Engineer: The target is an SLH domain-containing protein from Leucobacter.

Target sequence: MAAFIFRMEDPKGYVAPKVSPFVDVNPGDPFYKEIAWMYESKLSTGYKEAAGKPSYRPNAGLTREAMAAFIYRLEAPQNYKAPAVSPMADMKPGMKFYKEISWMYSVKLTTGNTTERGKEYLPKDELSRQAMAAFIHRLVTSYRA

Starting minibinder sequence: SKGLVDLMMDLFDYAKDTGMPESDLEDFMDELAKIGRIKSEKKREEGLKNWAKKFEKFKKENQ

Modelled complex:
Amino acid sequence: MAAFIFRMEDPKGYVAPKVSPFVDVNPGDPFYKEIAWMYESKLSTGYKEAAGKPSYRPNAGLTREAMAAFIYRLEAPQNYKAPAVSPMADMKPGMKFYKEISWMYSVKLTTGNTTERGKEYLPKDELSRQAMAAFIHRLVTSYRA
Amino acid sequence: SKGLVDLMMDLFDYAKDTGMPESDLEDFMDELAKIGRIKSEKKREEGLKNWAKKFEKFKKENQ
């Protein structure tokens, strides 16, 4: 059961403000609506600057495995058992965050990345904070409908 | 105060930059996620502030 998701305010119908809440994100930038929604929902209040608006740091990165680890813990799945046979070519039992990543695949929060080797998660690749905002927005939207 | 996602990013940035012990990282992640699941906005915000203070103390003690 997705404990975090049911608590979140439904972003469906959210209209992004004409004035950005962040000094380093503007209307028309990638994922502006999702980033502004993160601020409105208090999921991200940004980093304090000397004066004026906070910064969001849209290009700062985290690894895909770190994101999976956090999402898994927020959702707190009950009694999930990681499969003995990995659904992705670059993940296998015993690897760091295998349980969390395989869970994300099983509930269709990720479909993996199609490569020459098959489906891969790419756990060490980074995603930007702006891409993470898009992901979290979709997470909350997808599980409400 | 910082939001849930900001603190999560700060934790992983620190862990990446310093090679934070895995057991400490897991403890901070578990506690942060538990706070994120709190229904009351007021209690959740208080929890986030307390978590952030604990994390700053940890970072100072491990310089």

Analyst: All structures and outcomes here are predicted rather than measured, and real binding may differ.

Engineer: What does D13S+D30N do to the starting binder?

Analyst: It is expected to help. On binder helix 2, D30 forms a salt bridge with target R73, and the neutral N30 keeps that partner through a hydrogen bond. On helix 1, D13 only grazes target G61, and S13 has no steady contact. Both acidic charges appear dispensable, though either substitution could account for the gain. This variant becomes the parent, the design that further substitutions build on.

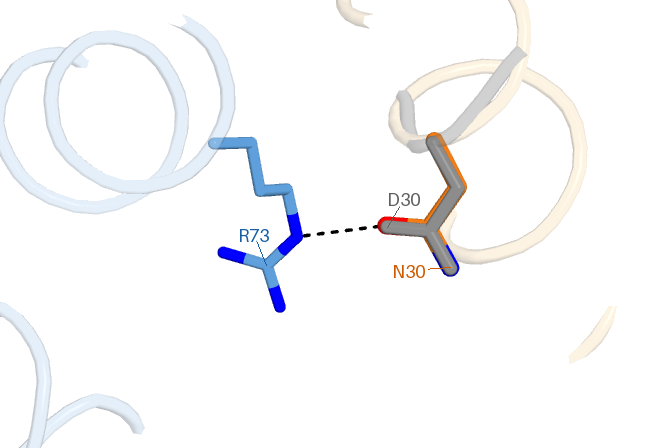
D30N beside target R73, with the old side chain in gray, the new one in orange and the target in blue. Each close-up shows one of several predicted models, with close polar atoms joined by dashes; some don't hold up in repeat predictions, and the text doesn't count them.

Engineer: How does R37P+R44L fare on that parent?

Analyst: It is predicted to weaken binding greatly. Binder R37, on helix 2, hydrogen-bonds to the backbone of target R73 and rests against L74 and A76. Binder R44, on helix 3, sits against the similarly charged target R7. The variant has no reliable pose. Proline probably removes the R37 contacts and strains the helix, though R44L may contribute.

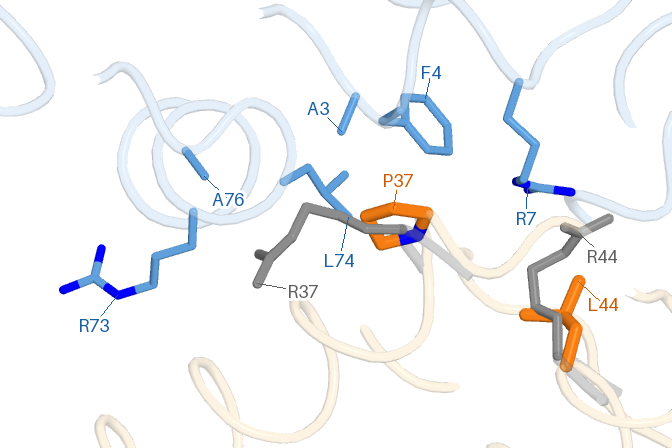
R37P+R44L with target R7, R73, L74 and A76.

Engineer: And A33V+R37Q?

Analyst: That comes out far behind in the prediction, and the binder cannot be placed with confidence. In the parent, A33 on helix 2 tucks against target R73 and L74. A branched valine may crowd that spot, while glutamine at binder position 37 lacks arginine's reach and charge.

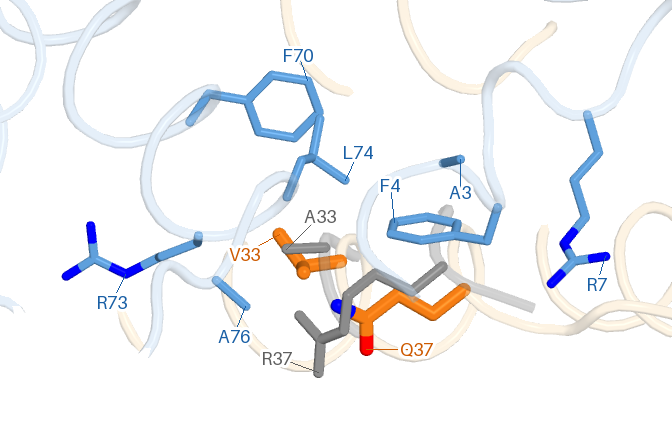
A33V+R37Q with target F70, R73, L74 and A76.

Engineer: What about A33F+E45D?

Analyst: It is much less likely to bind, by the model, and no dependable pose emerges. Phenylalanine is plausibly too bulky where binder A33 meets target R73 and L74. On helix 3, shortening E45 could also cost its salt bridge with target K42.

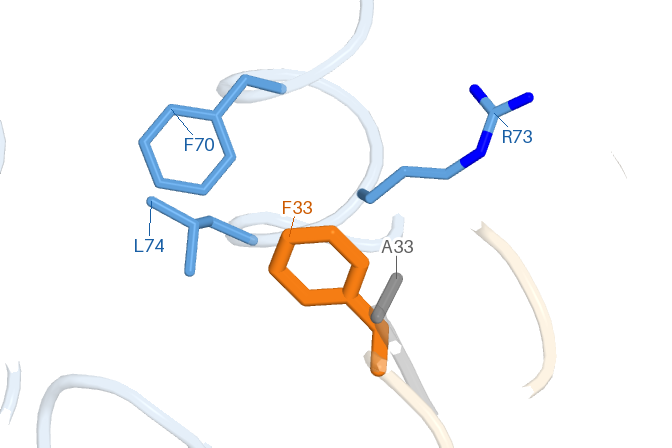
A33F with target F70, R73 and L74.

Engineer: What happens with D6E+K16M?

Analyst: It is computed to be strongly unfavorable. Both positions lie on binder helix 1. D6 hydrogen-bonds to target S44 and the backbone of T45 and G46, and forms a salt bridge with R129. Binder K16 pairs with target E126. With no trustworthy pose, I can only infer that the longer glutamate disturbs that network while methionine gives up the charge pair.

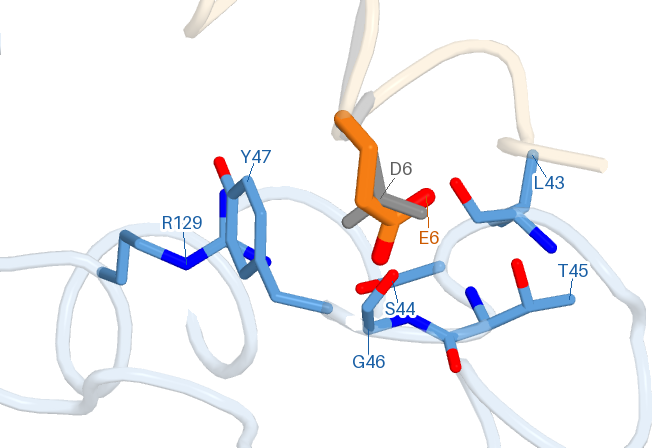
D6E laid onto the parent's pose, near target S44, T45, G46 and R129.

Engineer: And D6E+E45Q?

Analyst: This is expected to hurt. Binder E6 keeps the aspartate's polar partners but also presses on target T45, G46 and Y47. Binder Q45 trades the salt bridge with target K42 for a hydrogen bond to its backbone, and binder E41 gains packing against K42. Meanwhile, binder K2 and D10 lose target Y47, and binder L4 loses target L74. The extra methylene at position 6 may shift the start of the binder, although E45Q could share the blame.

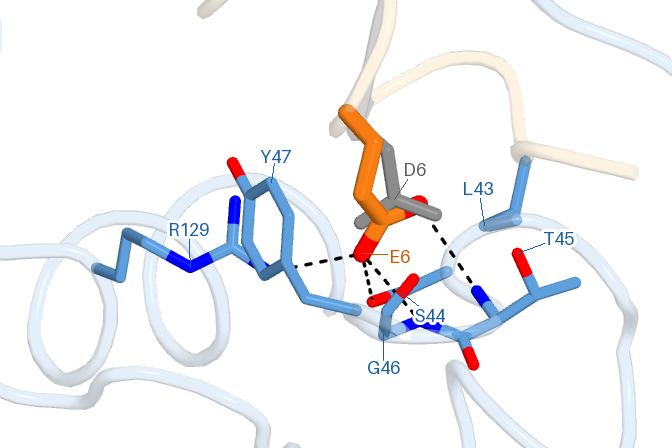
D6E with target S44, T45, G46, Y47 and R129.

Engineer: What does I38A+R44E do?

Analyst: It comes out behind in the prediction. Binder E44 replaces the like-charge encounter with target R7 by a salt bridge, and binder loop residue 38 only brushes R7 as either isoleucine or alanine. These contacts don't explain the decline. Perhaps I38 supports the binder's own fold.

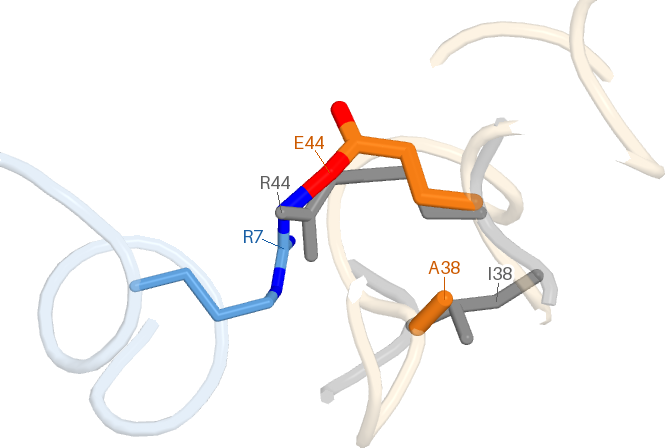
I38A+R44E beside target R7.

Engineer: How about G3S+G36D?

Analyst: That is predicted to weaken binding sharply, leaving no credible pose. Both binder glycines make backbone hydrogen bonds, G3 in the opening loop to target T45, and G36 in helix 2 to target R7. Glycine allows a close approach, so a side chain at either site may get in the way.

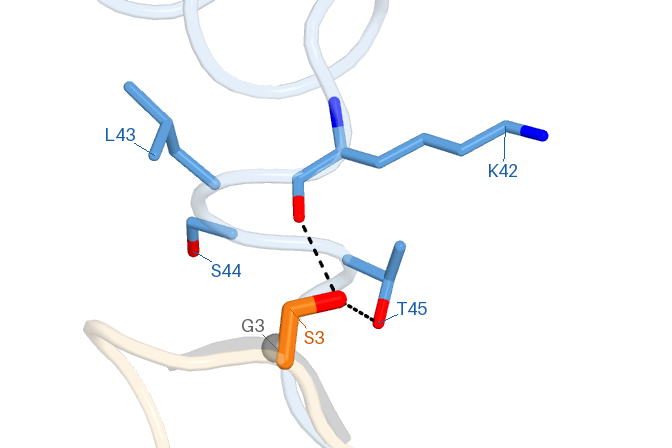
G3S with target K42, L43, S44 and T45.

Engineer: What is the outcome for D6E+K16L?

Analyst: It is expected to hurt badly, and the binder's placement becomes uncertain. Leucine cannot replace the salt bridge from binder K16 to target E126, and D6E again alters the residue facing target S44 and R129. D6E does worse in both trials that remove K16 than alongside E45Q. That suggests the lysine matters, though neither position is changed alone.

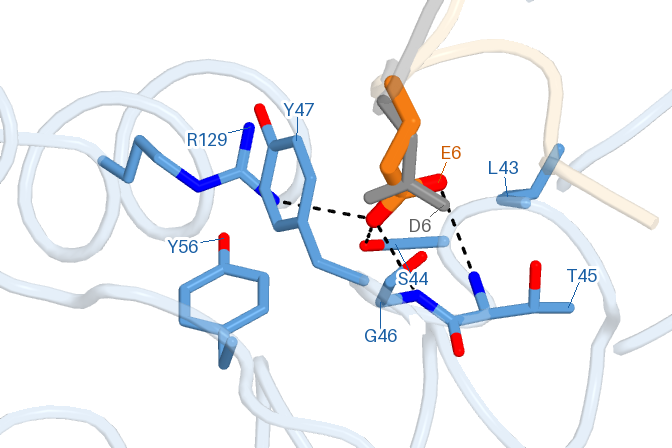
D6E among target S44, T45, G46, Y56 and R129.

Engineer: And E22M+G36L?

Analyst: The pair is computed to be highly unfavorable, with no convincing pose. On binder helix 2, methionine removes the charge that pairs E22 with target K96. Leucine adds bulk where the backbone of binder G36 bonds to target R7. A need for a small residue there would fit G36D too, but both trials carry another substitution.

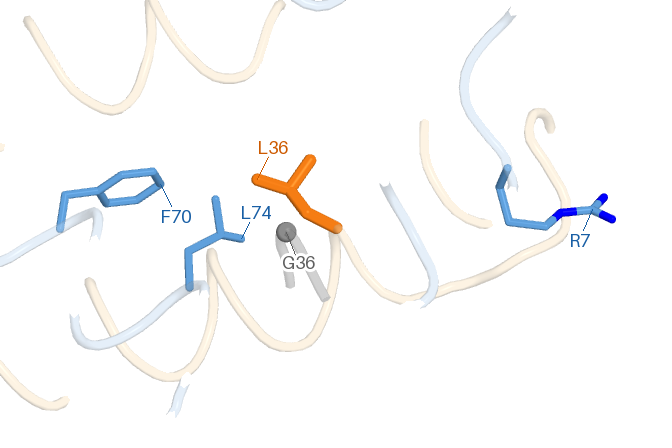
G36L with target R7, F70 and L74.

Engineer: What does M9V+N30Q give?

Analyst: It is predicted to strengthen binding greatly. On helix 1, M9 touches target A60, L62, R129 and M132. The shorter V9 keeps only R129 and M132, while binder V5 gains contact with target I136. Binder Q30 lies against target R73 where N30 made a hydrogen bond. Compact valine may let helix 1 settle better on the hydrophobic surface, though this trial doesn't separate the substitutions. Both are carried into the new parent, along with S13.

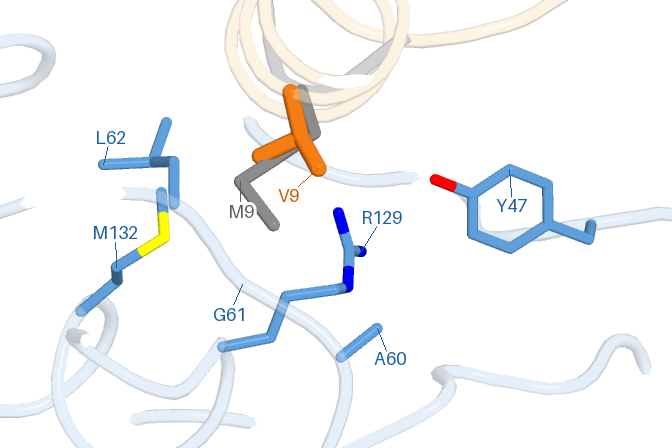
M9V with target A60, L62, R129 and M132.

Engineer: From that parent, what about V9R+R44K?

Analyst: It is far less likely to bind, by the model, and has no reliable placement. Binder V9 sits against target R129 and M132, so arginine would bring bulk and positive charge next to another arginine. That seems the likelier cause, since binder R44 has no stable target contact in this parent.

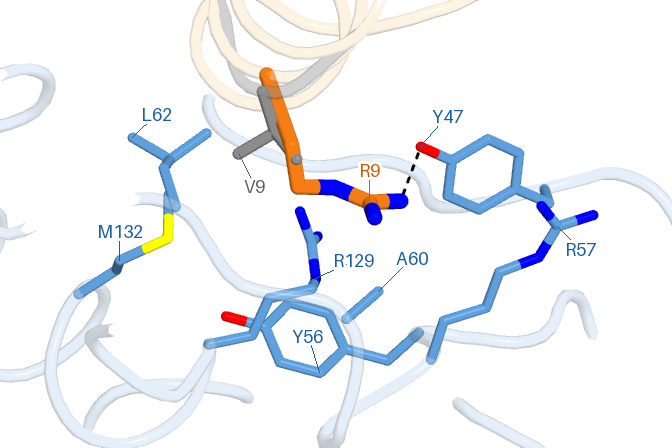
V9R with target Y47, L62, R129 and M132.

Engineer: How does E22D+R37L do?

Analyst: It comes out well behind in the prediction. Binder D22 preserves the salt bridge with target K96. In this parent, R37 lies along target A3, L74 and A76 and bonds to the R73 backbone, whereas L37 reaches only target A3 and F4. Leucine's side chain cannot donate a hydrogen bond, so losing that anchor is a plausible reason for the large drop.

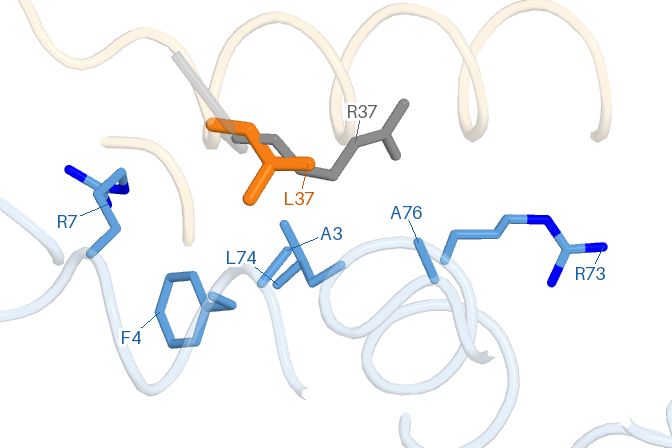
R37L with target A3, F4, R73, L74 and A76.

Engineer: And E26Y+I38W?

Analyst: That is computed to be unfavorable. On helix 2, E26 gives up a salt bridge with target R73, and Y26 leans on target F97 instead. Binder Q30 also loses R73. Binder W38 makes a backbone hydrogen bond to target R7 where I38 had no lasting contact, and binder A33 and K39 pick up target F70 and R7, respectively. These additions apparently don't make up for the looser hold on R73.

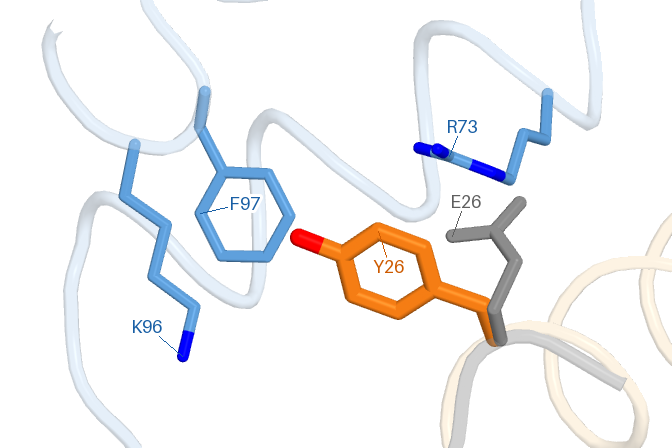
E26Y with target R73, K96 and F97.

Engineer: What happens with K2L+R37K?

Analyst: It is expected to hurt a great deal. Binder L2 lies against target Y47, as K2 does. Binder K37 keeps target L74 and makes a backbone hydrogen bond to target R7, but loses A3, A76 and the bond to the R73 backbone. Binder L4 also loses target L74. Positive charge alone seems insufficient at position 37, although K2L may play a part.

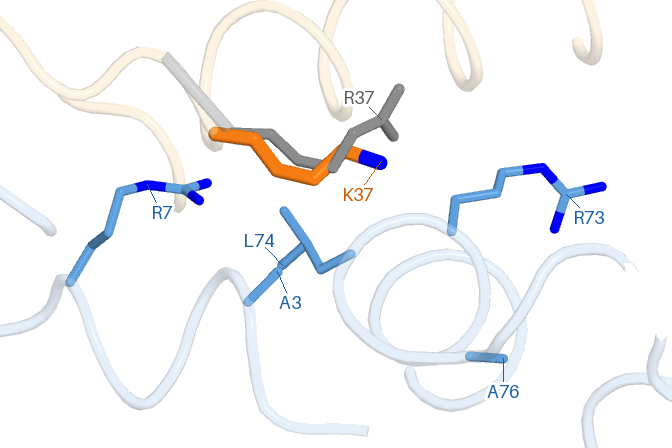
R37K with target A3, R7, R73, L74 and A76.

Engineer: What about K39F+E41D?

Analyst: It comes out about level in the prediction, so the parent stays. In the binder loop after helix 2, F39 rests on target R7, which K39 hardly reaches. On helix 3, the shorter D41 loses the packing and salt bridge that E41 makes with target K42. The effects may cancel, or both may be minor.

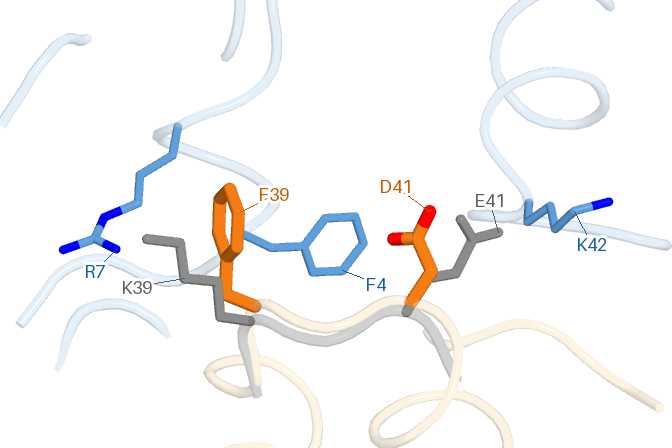
K39F+E41D with target F4, R7 and K42.

Engineer: And Q30M+R37L?

Analyst: That is predicted to weaken binding severely, and no pose is dependable. Methionine replaces the polar binder Q30 beside target R73, and leucine again removes the group that bonds binder R37 to the R73 backbone. Every trial replacing R37 falls far behind, which points to that arginine, even though each includes a second substitution.

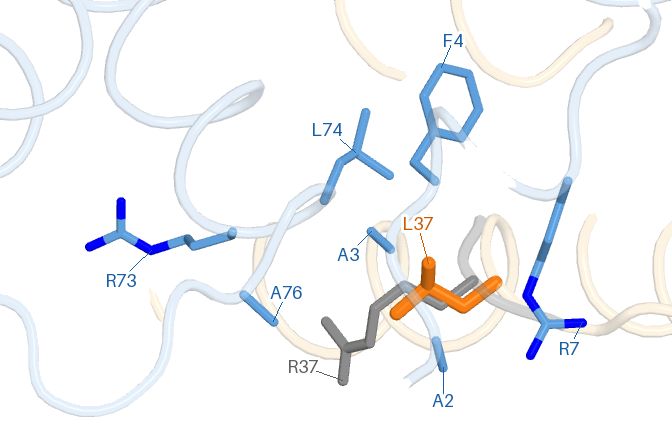
R37L among target A3, F4, R7, R73, L74 and A76.

Engineer: What does V9M+S13D do?

Analyst: It is computed to be very unfavorable. Both substitutions restore starting residues on helix 1. M9 regains target L62 alongside R129 and M132, but binder V5 loses target I136. Binder D13 merely skims target G61, where S13 has no steady contact. This mirrors M9V+N30Q and supports a preference for valine at position 9, though the returning charge at position 13 may also count.

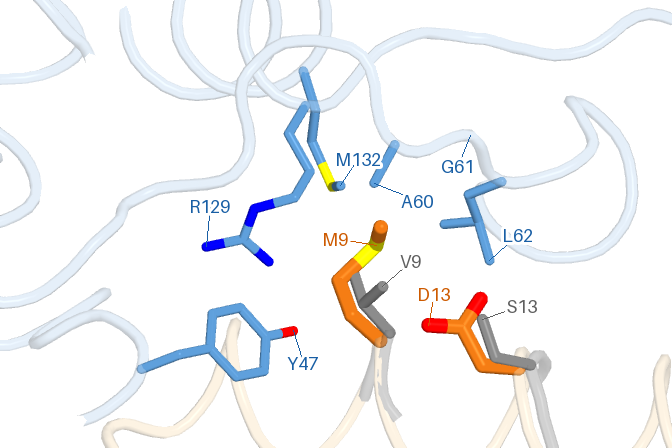
V9M+S13D with target G61, L62, R129 and M132.

Engineer: Which design is best overall?

Analyst: The parent carrying M9V+D13S+D30Q relative to the start. It comes out far ahead of the starting binder in the prediction, with a confidently modelled interface.

Final sequence: SKGLVDLMVDLFSYAKDTGMPESDLEDFMQELAKIGRIKSEKKREEGLKNWAKKFEKFKKENQ

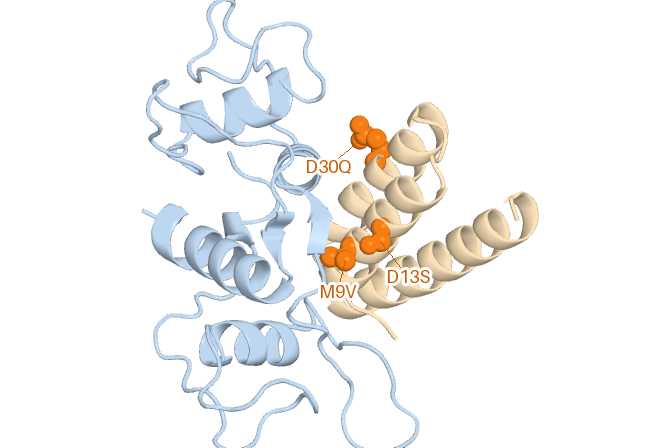
The whole final complex, with the target in pale blue, the binder in pale orange and side chains that differ from the start as orange spheres.

Engineer: What does this target want from a binder?

Analyst: The predictions favor a hydrophobic center surrounded by closely fitted polar contacts. Binder L4, V5, M8, F12, M29 and L32 cover a target surface that includes L43, L62, F70, L74 and M132, and L4 and V5 also pair their backbones with target L43. None of these is varied, so their role rests on the modelled structure alone. Beside them, a compact hydrophobic residue such as valine is preferred at binder position 9.

Around that center, the predictions favor a short aspartate at binder position 6 for target S44, T45, G46 and R129, and arginine at position 37 for target L74, A76 and the R73 backbone. They also favor keeping complementary charges, with binder K16, E22, E26 and E45 facing target E126, K96, R73 and K42, respectively. Neutral polar residues suit binder positions 13 and 30.

They argue against enlarging binder G3, A33 or G36, lengthening D6, putting arginine at position 9, or replacing R37, even with lysine. New contacts with target R7 bring no predicted net gain in these trials. Because the substitutions come in pairs, each preference at a single position remains an inference.